Biochemist: How does a nanobody grip a patch that mixes greasy side chains, charged groups and stretches of loop backbone?

Structural biologist: It has to cover the nonpolar surface without stranding polar groups away from water. That is the problem on this helix-hairpin-helix domain-containing protein from Ferrimonas lipolytica. Every structure and binding change we discuss is computed, and none is measured.

Biochemist: The target sequence is: MSADKGTTTAAVKAPVSATSKAQSSKNRVNINSASATQLANGLTGIGAKKAQAIVEFRSTHGKFKNINELSKVKGIGAELIAKNIERIAL

The starting nanobody is: QVQLQESGGGLVQAGGSLRLSCAASGSIRSINYVGWYRQAPGKQRELVAHSLGDIYTKYADSVKGRFTISRDNAKNTVYLQMNSLKPEDTAVYYCNAVVYLRDGYFERYWGQGTQVTVSS

Computed backbone of the complex, before any changes:
């Protein structure tokens, strides 16, 4: 078979072009498991200090049972929660 | 799958009262945020009142002391009691809610609005 010359290793033409389309990923952060860095990166208006406060709160008071308990964290009020609520998972 | 249905709007004389209802239907675990908004002709939609669970409630200055937000969690229904109505309260009123779904996500929905007309 003389067609072997055209080794079909021409898969080279398939660059690693990741589809940059958003899948059904909701850009959500689980406040019961995320690291402080993940919280700060994933939530608007929550920086390193507030993110650390979230982690400390859940380590001393247990996991959040509902979204309202997040308002008990120092520096995090209901308005900030309302801004981020679509980015939060429990 | 989730729908918000407003009701209770209508025509009322100045000084009168109306109670708006917003019933959430579909497969939801809870309503976690509710907001009432209104839009008068030629104006931007504005926040009237909102609440996050039982821990936070805020009213626009123009309605403080006259309007009260409340909820019935067993019925998945939110209310806006509007007392001492004024002609400037005339608008389409919209319910906005963020609900907690069975898949562990929070999702925001809007109702289609209900007309409130306050005559002088």
């Amino acid at each position: 078979m003389s067609a072997d010359k055209g080794t079909t290793t021409a898969a080279v033409k398939a660059p690693v072009s990741a589809t940059s389309k958003a899948q059904s990923s909701k850009n959500r952060v689980n406040i019961n498991s995320a690291s402080a860095t993940q919280l700060a990166n994933g939530l608007t208006g929550i920086g390193a200090k507030k993110a650390q406060a979230i982690v400390e709160f859940r380590s001393t008071h247990g996991k959040f049972k509902n979204i309202n308990e997040l308002s008990k964290v120092k520096g995090i009020g209901a308005e900030l929660i309302a801004k981020n609520i679509e980015r939060i998972a429990l | 799958q989730v729908q918000l249905q407003e009701s209770g709007g209508g025509l009322v004389q100045a000084g009168g009262s109306l109670r708006l209802s917003c019933a959430a239907s579909g497969s939801i675990r809870s309503i976690n945020y509710v907001g009432w908004y209104r839009q008068a002709p030629g104006k931007q939609r504005e926040l009237v009142a909102h609440s996050l669970g039982d821990i936070y409630t805020k009213y626009a200055d123009s309605v403080k002391g006259r309007f009260t937000i409340s909820r019935d969690n067993a019925k998945n229904t939110v209310y806006l009691q509007m007392n001492s109505l004024k002609p400037e309260d005339t608008a389409v009123y919209y319910c906005n809610a963020v609900v907690y779904l069975r898949d562990g996500y929070f999702e925001r929905y809007w109702g289609q609005g209900t007309q409130v007309t306050v005559s002088s």

Numbering runs sequentially along each chain, with no antibody scheme. Each variant is built on the best design so far, the incumbent, and compared with it. Every replacement is in the binder.

Take Y33M, Y56S and Y105D. Y33 rests on target A82, Y56 contacts target A78 and hydrogen-bonds to E79, and Y105 lies against target R28. Are they positive, negative or null for predicted affinity?

Structural biologist: Negative, most likely, and no reliable pose emerges. Removing three aromatic rings together may cost too much packing, but no single replacement can be blamed.

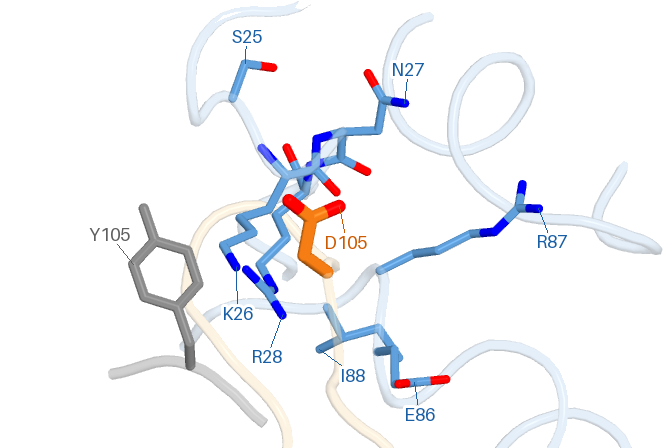
Y105D near target R28 and E86, overlaid on the earlier pose, with the old side chain gray, the new one orange and target residues blue. In every panel, a dashed line is a polar contact in that particular model; the discussion ignores those that don't recur across predictions.

Biochemist: In CDR2, L52 touches target A78 and I81, I55 touches target N68, and Y56 meets target A78 and E79. Is predicted binding better after L52F, I55S and Y56L?

Structural biologist: No, it's worse, and the placement is uncertain. Phenylalanine may be too bulky against this helix, while serine offers little nonpolar surface.

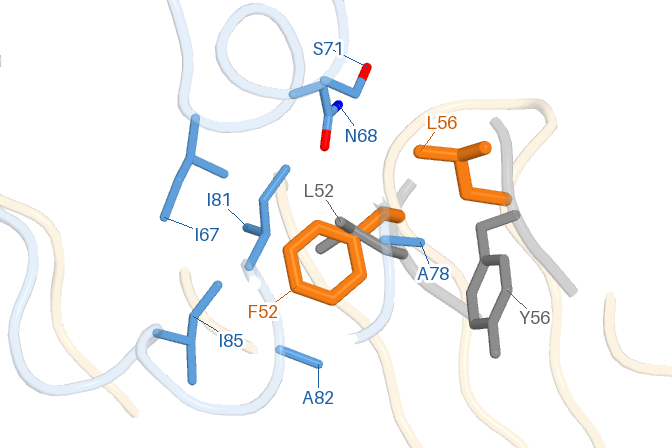
L52F and Y56L near target A78, I81 and A82.

Biochemist: H50 has no steady contact, D54 grazes target N68, and G104 grazes target A89 and L90. F106 packs against target I67, I85, I88 and L90, with a backbone hydrogen bond to R28. H50D, D54P, G104A and F106P: predicted gain, loss or wash?

Structural biologist: A large gain, making this the incumbent. The pose shifts. P106 keeps the hydrogen bond and nestles against target R28, E86, I88 and A89. A104 touches target L90 and pairs with it backbone to backbone, P54 meets target N68, and D50 still has no steady partner. Binder N32 and L52 reach target I85, and binder Y100 bonds to the target's I88 backbone, though binder Y33 leaves target A82. The prolines may stiffen their loops into a complementary shape, but all four replacements share the credit.

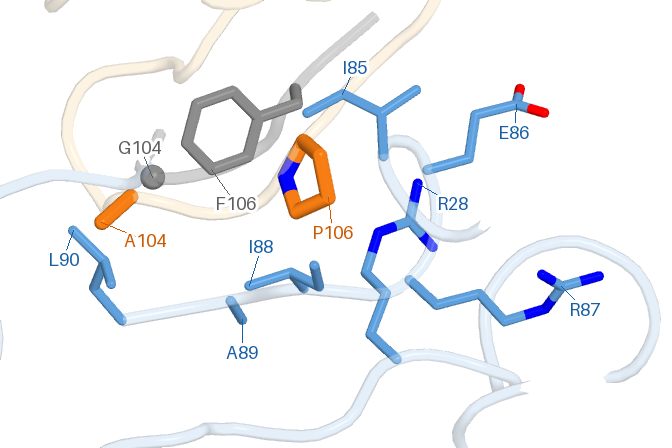
F106P and G104A near target R28, I88, A89 and L90.

Biochemist: Now Y56 lies on target A78 and E79, V99 has no steady contact, and Y105 touches target R28 and A89. Briefly, how do Y56G, V99I and Y105I change modelled binding?

Structural biologist: They boost it, and all three carry forward. I105 keeps target R28, while G56 and I99 make no steady contact. Binder I55 gains target I67 and S71, and binder R29 hydrogen-bonds to the target's K65 backbone. Perhaps dropping the ring at 56 lets CDR2 settle closer.

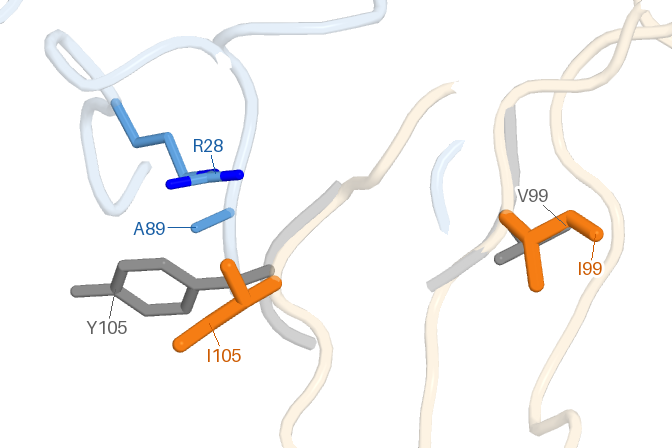
Y105I and V99I with target R28 and A89, the old binder overlaid on the new pose.

Biochemist: I55 spans target I67, N68, S71, A78 and I81. A104 pairs with target L90, and P106 sits among target R28, E86, I88 and A89. Could I55L, A104Y and P106N give a tighter predicted hold?

Structural biologist: No, a much looser one, in a shifted pose. L55 loses target I67 and S71. Y104 keeps the backbone pairing without the packing, and N106 hydrogen-bonds to target R28 and I88 but loses proline's close fit. Binder E107 gains target S24, but binder R29, N32 and Y33 all lose contacts. The added hydrogen bond apparently cannot repay the lost packing.

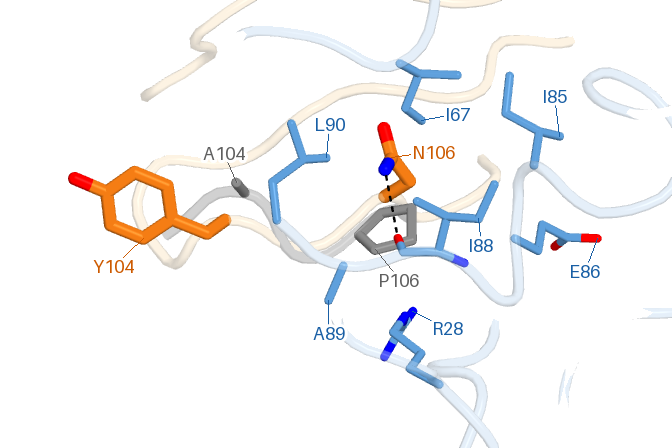
P106N and A104Y near target R28, I88 and L90.

Biochemist: L52 covers target A78, I81, A82 and I85, A104 meets target L90, and R108 forms a salt bridge with target E86. How do you rate L52R, A104S and R108I for predicted affinity?

Structural biologist: Strongly negative, with no dependable pose. Putting a charge on a nonpolar patch while removing a salt bridge is a plausible cause.

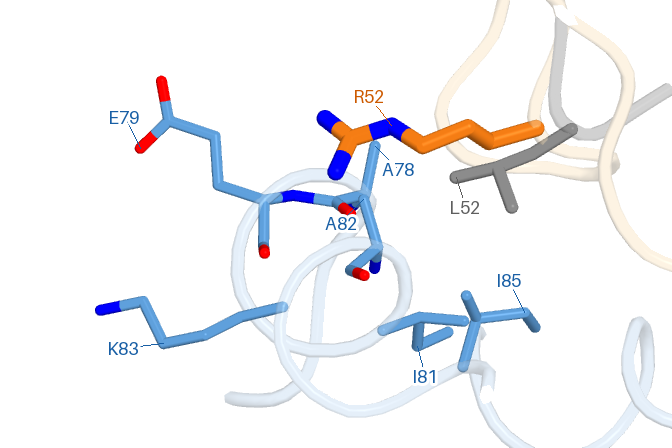
L52R near target A78, I81, A82 and I85, overlaid on the earlier pose.

Biochemist: R29 bonds to the target's K65 backbone, N32 touches target I67 and I85, and V98 touches target I85 and E86. Y100 packs on target I88 and L90 and bonds to the I88 backbone. Do R29S, N32D, V98T and Y100H improve modelled binding?

Structural biologist: No, it's far worse, and the complex is poorly defined. Three of these add polarity beside the target's isoleucines and leucine, where shedding water would probably be costly.

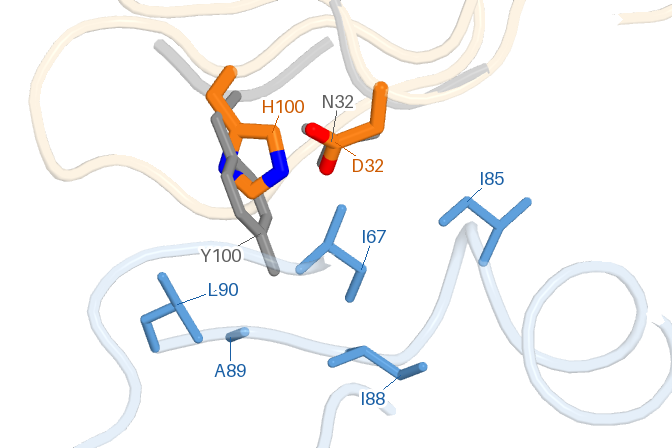
Y100H and N32D near target I67, I85 and L90, overlaid on the earlier pose.

Biochemist: L52 sits on the target helix from A78 to I85, I105 touches target R28, R108 pairs with target E86, and Y109 has no steady partner. A quick check on L52Y, I105F, R108D and Y109F: predicted gain, loss or wash?

Structural biologist: A heavy loss, without a trustworthy pose. Aspartate at 108 would face a like charge, and tyrosine may crowd the helix.

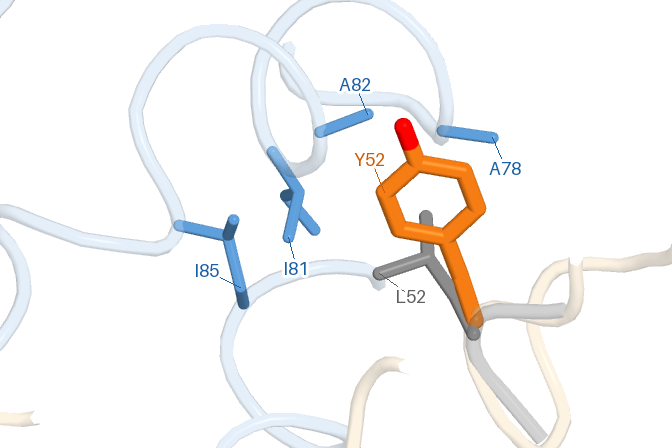
L52Y near target A78, I81, A82 and I85, overlaid on the earlier pose.

Biochemist: Y33 and L52 both touch target I85, and I55 lies between target I67 and I81. What do Y33R, L52D and I55L do to computed binding?

Structural biologist: They erode it badly, leaving the pose unresolved. Two new charges would border a hydrophobic surface, which probably suits neither.

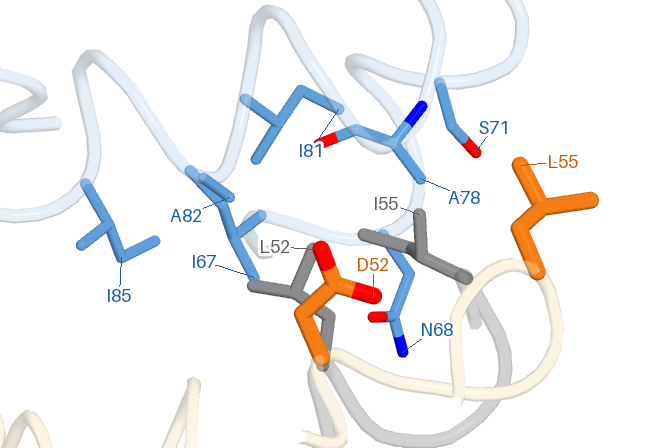
L52D and I55L near target I67, I81 and I85, overlaid on the earlier pose.

Biochemist: Y100 meets target I88 and L90, R108 meets target E86, and Y109 lacks a steady contact. Could Y100I, R108N and Y109E tighten the predicted hold?

Structural biologist: No, it loosens greatly, and no convincing arrangement appears. Asparagine cannot replace the salt bridge, and isoleucine cannot make tyrosine's side-chain hydrogen bond, though their separate costs are unknown.

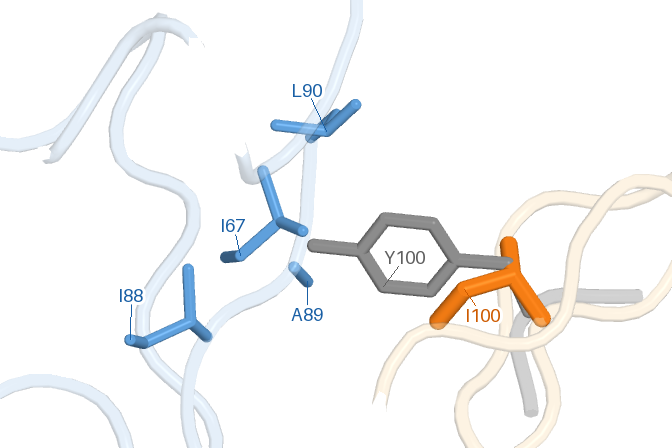
Y100I near target I88 and L90, overlaid on the earlier pose.

Biochemist: Y100 still bonds to the target's I88 backbone, A104 packs on target L90, and I105 on target R28. Are Y100L, A104G and I105Y positive, negative or null for expected affinity?

Structural biologist: Positive, most likely, so this becomes the incumbent, with 104 and 105 back to their starting residues. L100 touches target L90 but gives up I88, G104 keeps the backbone pairing, and Y105 lies on target R28. Binder Y33 slips away from target I85. These contacts don't explain the gain, but they suggest that the hydrogen bond from binder Y100 is dispensable.

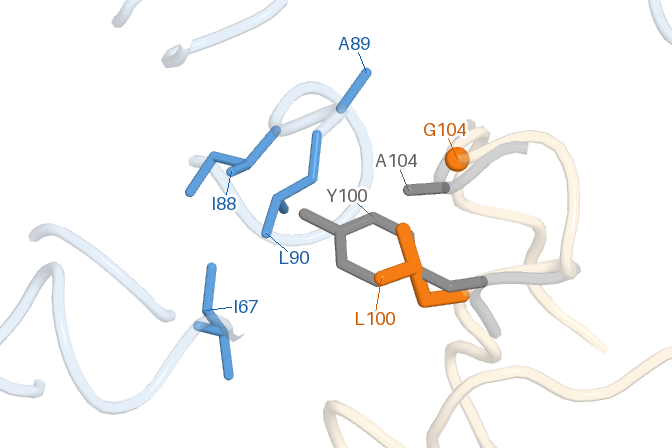
Y100L and A104G near target I88, A89 and L90.

Biochemist: In CDR1, R29 bonds to target K65, N32 touches target I67 and I85, and Y33 only brushes target I85. D103 in CDR3 has no steady contact. Is predicted binding better after R29K, N32Q, Y33H and D103Y?

Structural biologist: No, much worse, with the placement in doubt. Even conservative replacements alter reach, which may matter at 29 and 32.

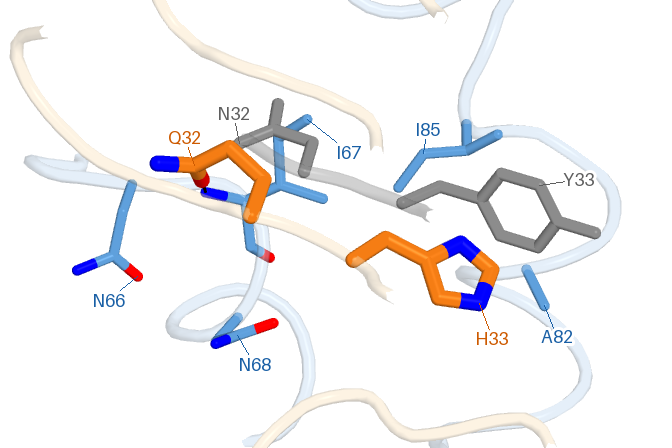
N32Q and Y33H near target I67 and I85.

Biochemist: P54 rests on target N68, I55 spans target I67 and I81, V98 touches target I85, and E107 forms a salt bridge with target R28. For P54S, I55Y, V98I and E107T, is the prediction a gain, loss or wash?

Structural biologist: A steep loss, with no credible pose. Tyrosine may overfill the space at 55, while the loop loses a proline and the salt bridge disappears.

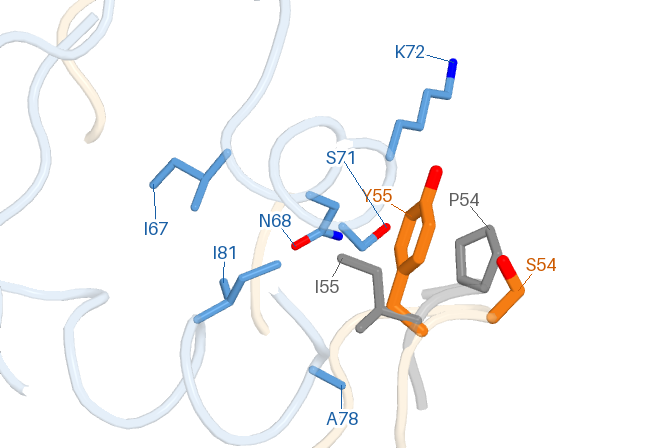
I55Y and P54S near target I67, N68 and S71.

Biochemist: N32 touches target I67 and I85, P54 target N68, and E107 target R28. How do N32I, P54Q and E107D affect modelled binding?

Structural biologist: They erode it sharply, and the docking is uncertain. Aspartate keeps the charge but may fall short of target R28. The other two replacements could matter just as much.

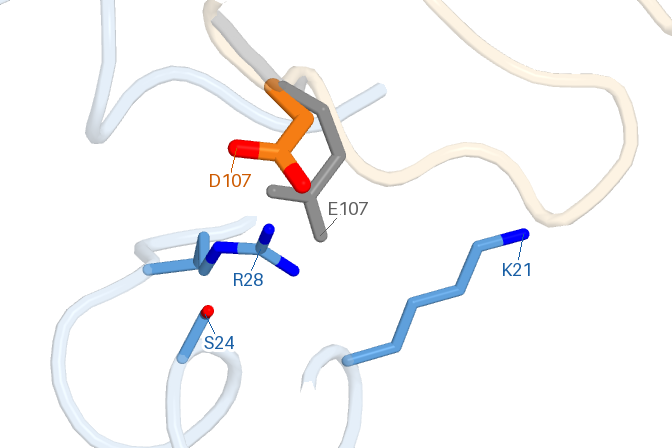
E107D near target K21, S24 and R28, overlaid on the earlier pose.

Biochemist: P54 meets target N68, L100 meets target L90, L101 has no steady contact, and E107 pairs with target R28. Could P54D, L100Y, L101G and E107Q give a firmer predicted grip?

Structural biologist: No, a far weaker one, and the pose moves. Y100 packs on target I67 and L90 and regains its bond to I88. But D54 and G101 have no steady partners, Q107 only skims target R28, binder N32 and L52 lose target I85, and binder I55 loses target I67. Losing the salt bridge and hydrophobic packing seems to outweigh the recovered bond.

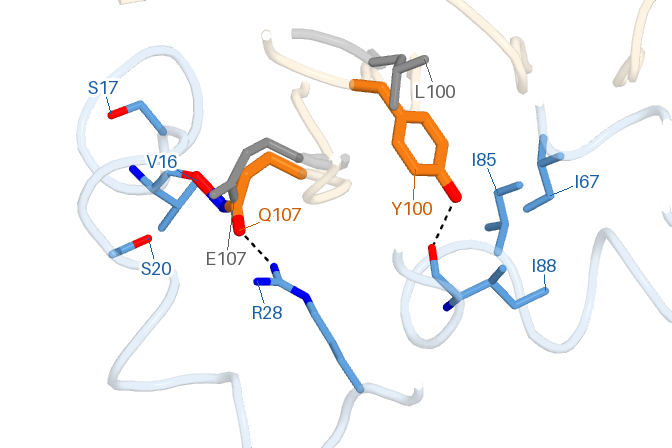
L100Y and E107Q near target R28, I67 and I88, the old binder overlaid on the new pose.

Biochemist: I55 lies between target I67 and I81, L100 on target L90, and R108 against target E86. What is your rating of I55K, L100I and R108K for predicted affinity?

Structural biologist: Very negative, and no pose is well supported. Lysine at 55 would bring a charge into largely nonpolar surroundings, my leading suspect.

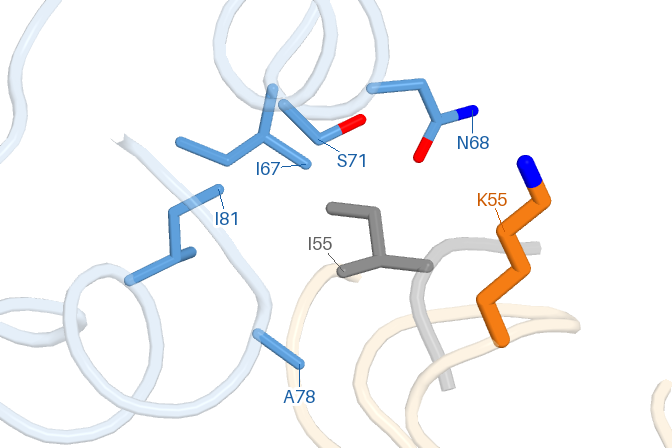
I55K near target I67, A78 and I81, overlaid on the earlier pose.

Biochemist: Y33 brushes target I85, L52 covers target A78, A82 and I85, and D103 has no steady contact. Is computed binding better with Y33V, L52K and D103N?

Structural biologist: No, far worse. The pose shifts, and although V33 packs on target I85, K52 leaves the helix and merely grazes target M1. N103 has no steady partner. Binder W110 gains target A14, while binder I55 loses target I67 and S71. The helix face probably disfavors lysine's charge.

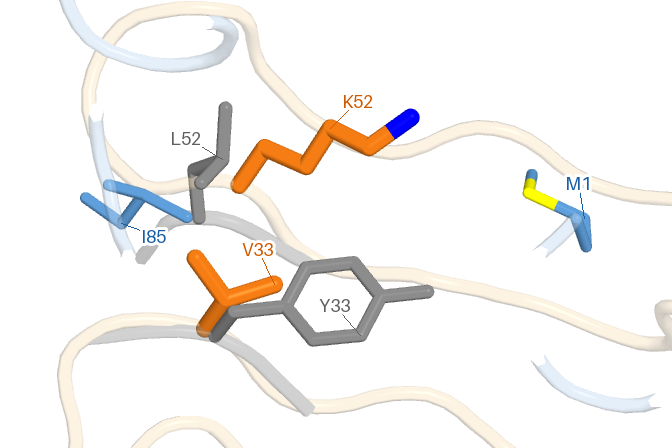
L52K and Y33V with target M1 and I85, the old binder overlaid on the new pose.

Biochemist: Which design comes out best overall?

Structural biologist: The incumbent carrying H50D, D54P, Y56G, V99I, Y100L and F106P. It is predicted to bind far better than the start, with a confidently modelled interface.

Its sequence is: QVQLQESGGGLVQAGGSLRLSCAASGSIRSINYVGWYRQAPGKQRELVADSLGPIGTKYADSVKGRFTISRDNAKNTVYLQMNSLKPEDTAVYYCNAVILLRDGYPERYWGQGTQVTVSS

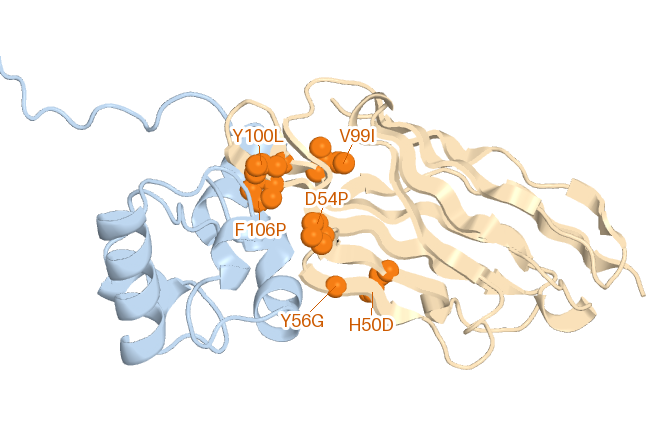
The final complex, with the target pale blue, the binder pale orange and side chains that differ from the start as orange spheres.

Biochemist: So what does this target want from a binder?

Structural biologist: Replacements always come in groups, so individual roles are inferences. The predictions favor aliphatic side chains at binder L52, I55, V98 and L100, covering target I67, A78, I81, A82, I85 and L90, with compact, neutral N32 alongside. They favor prolines at binder 54 and 106, against target N68 and the stretch from E86 to A89. At binder 104, glycine or alanine suits the backbone pairing with target L90, and at 105, tyrosine or isoleucine can cover target R28.

Around that packing, the predictions favor salt bridges from binder E107 to target R28 and from binder R108 to target E86, plus binder R29 reaching the target's K65 backbone. They disfavor charges or aromatic rings at binder 52 and 55, shortening or neutralizing the salt-bridge partners, and trading close packing for an extra hydrogen bond.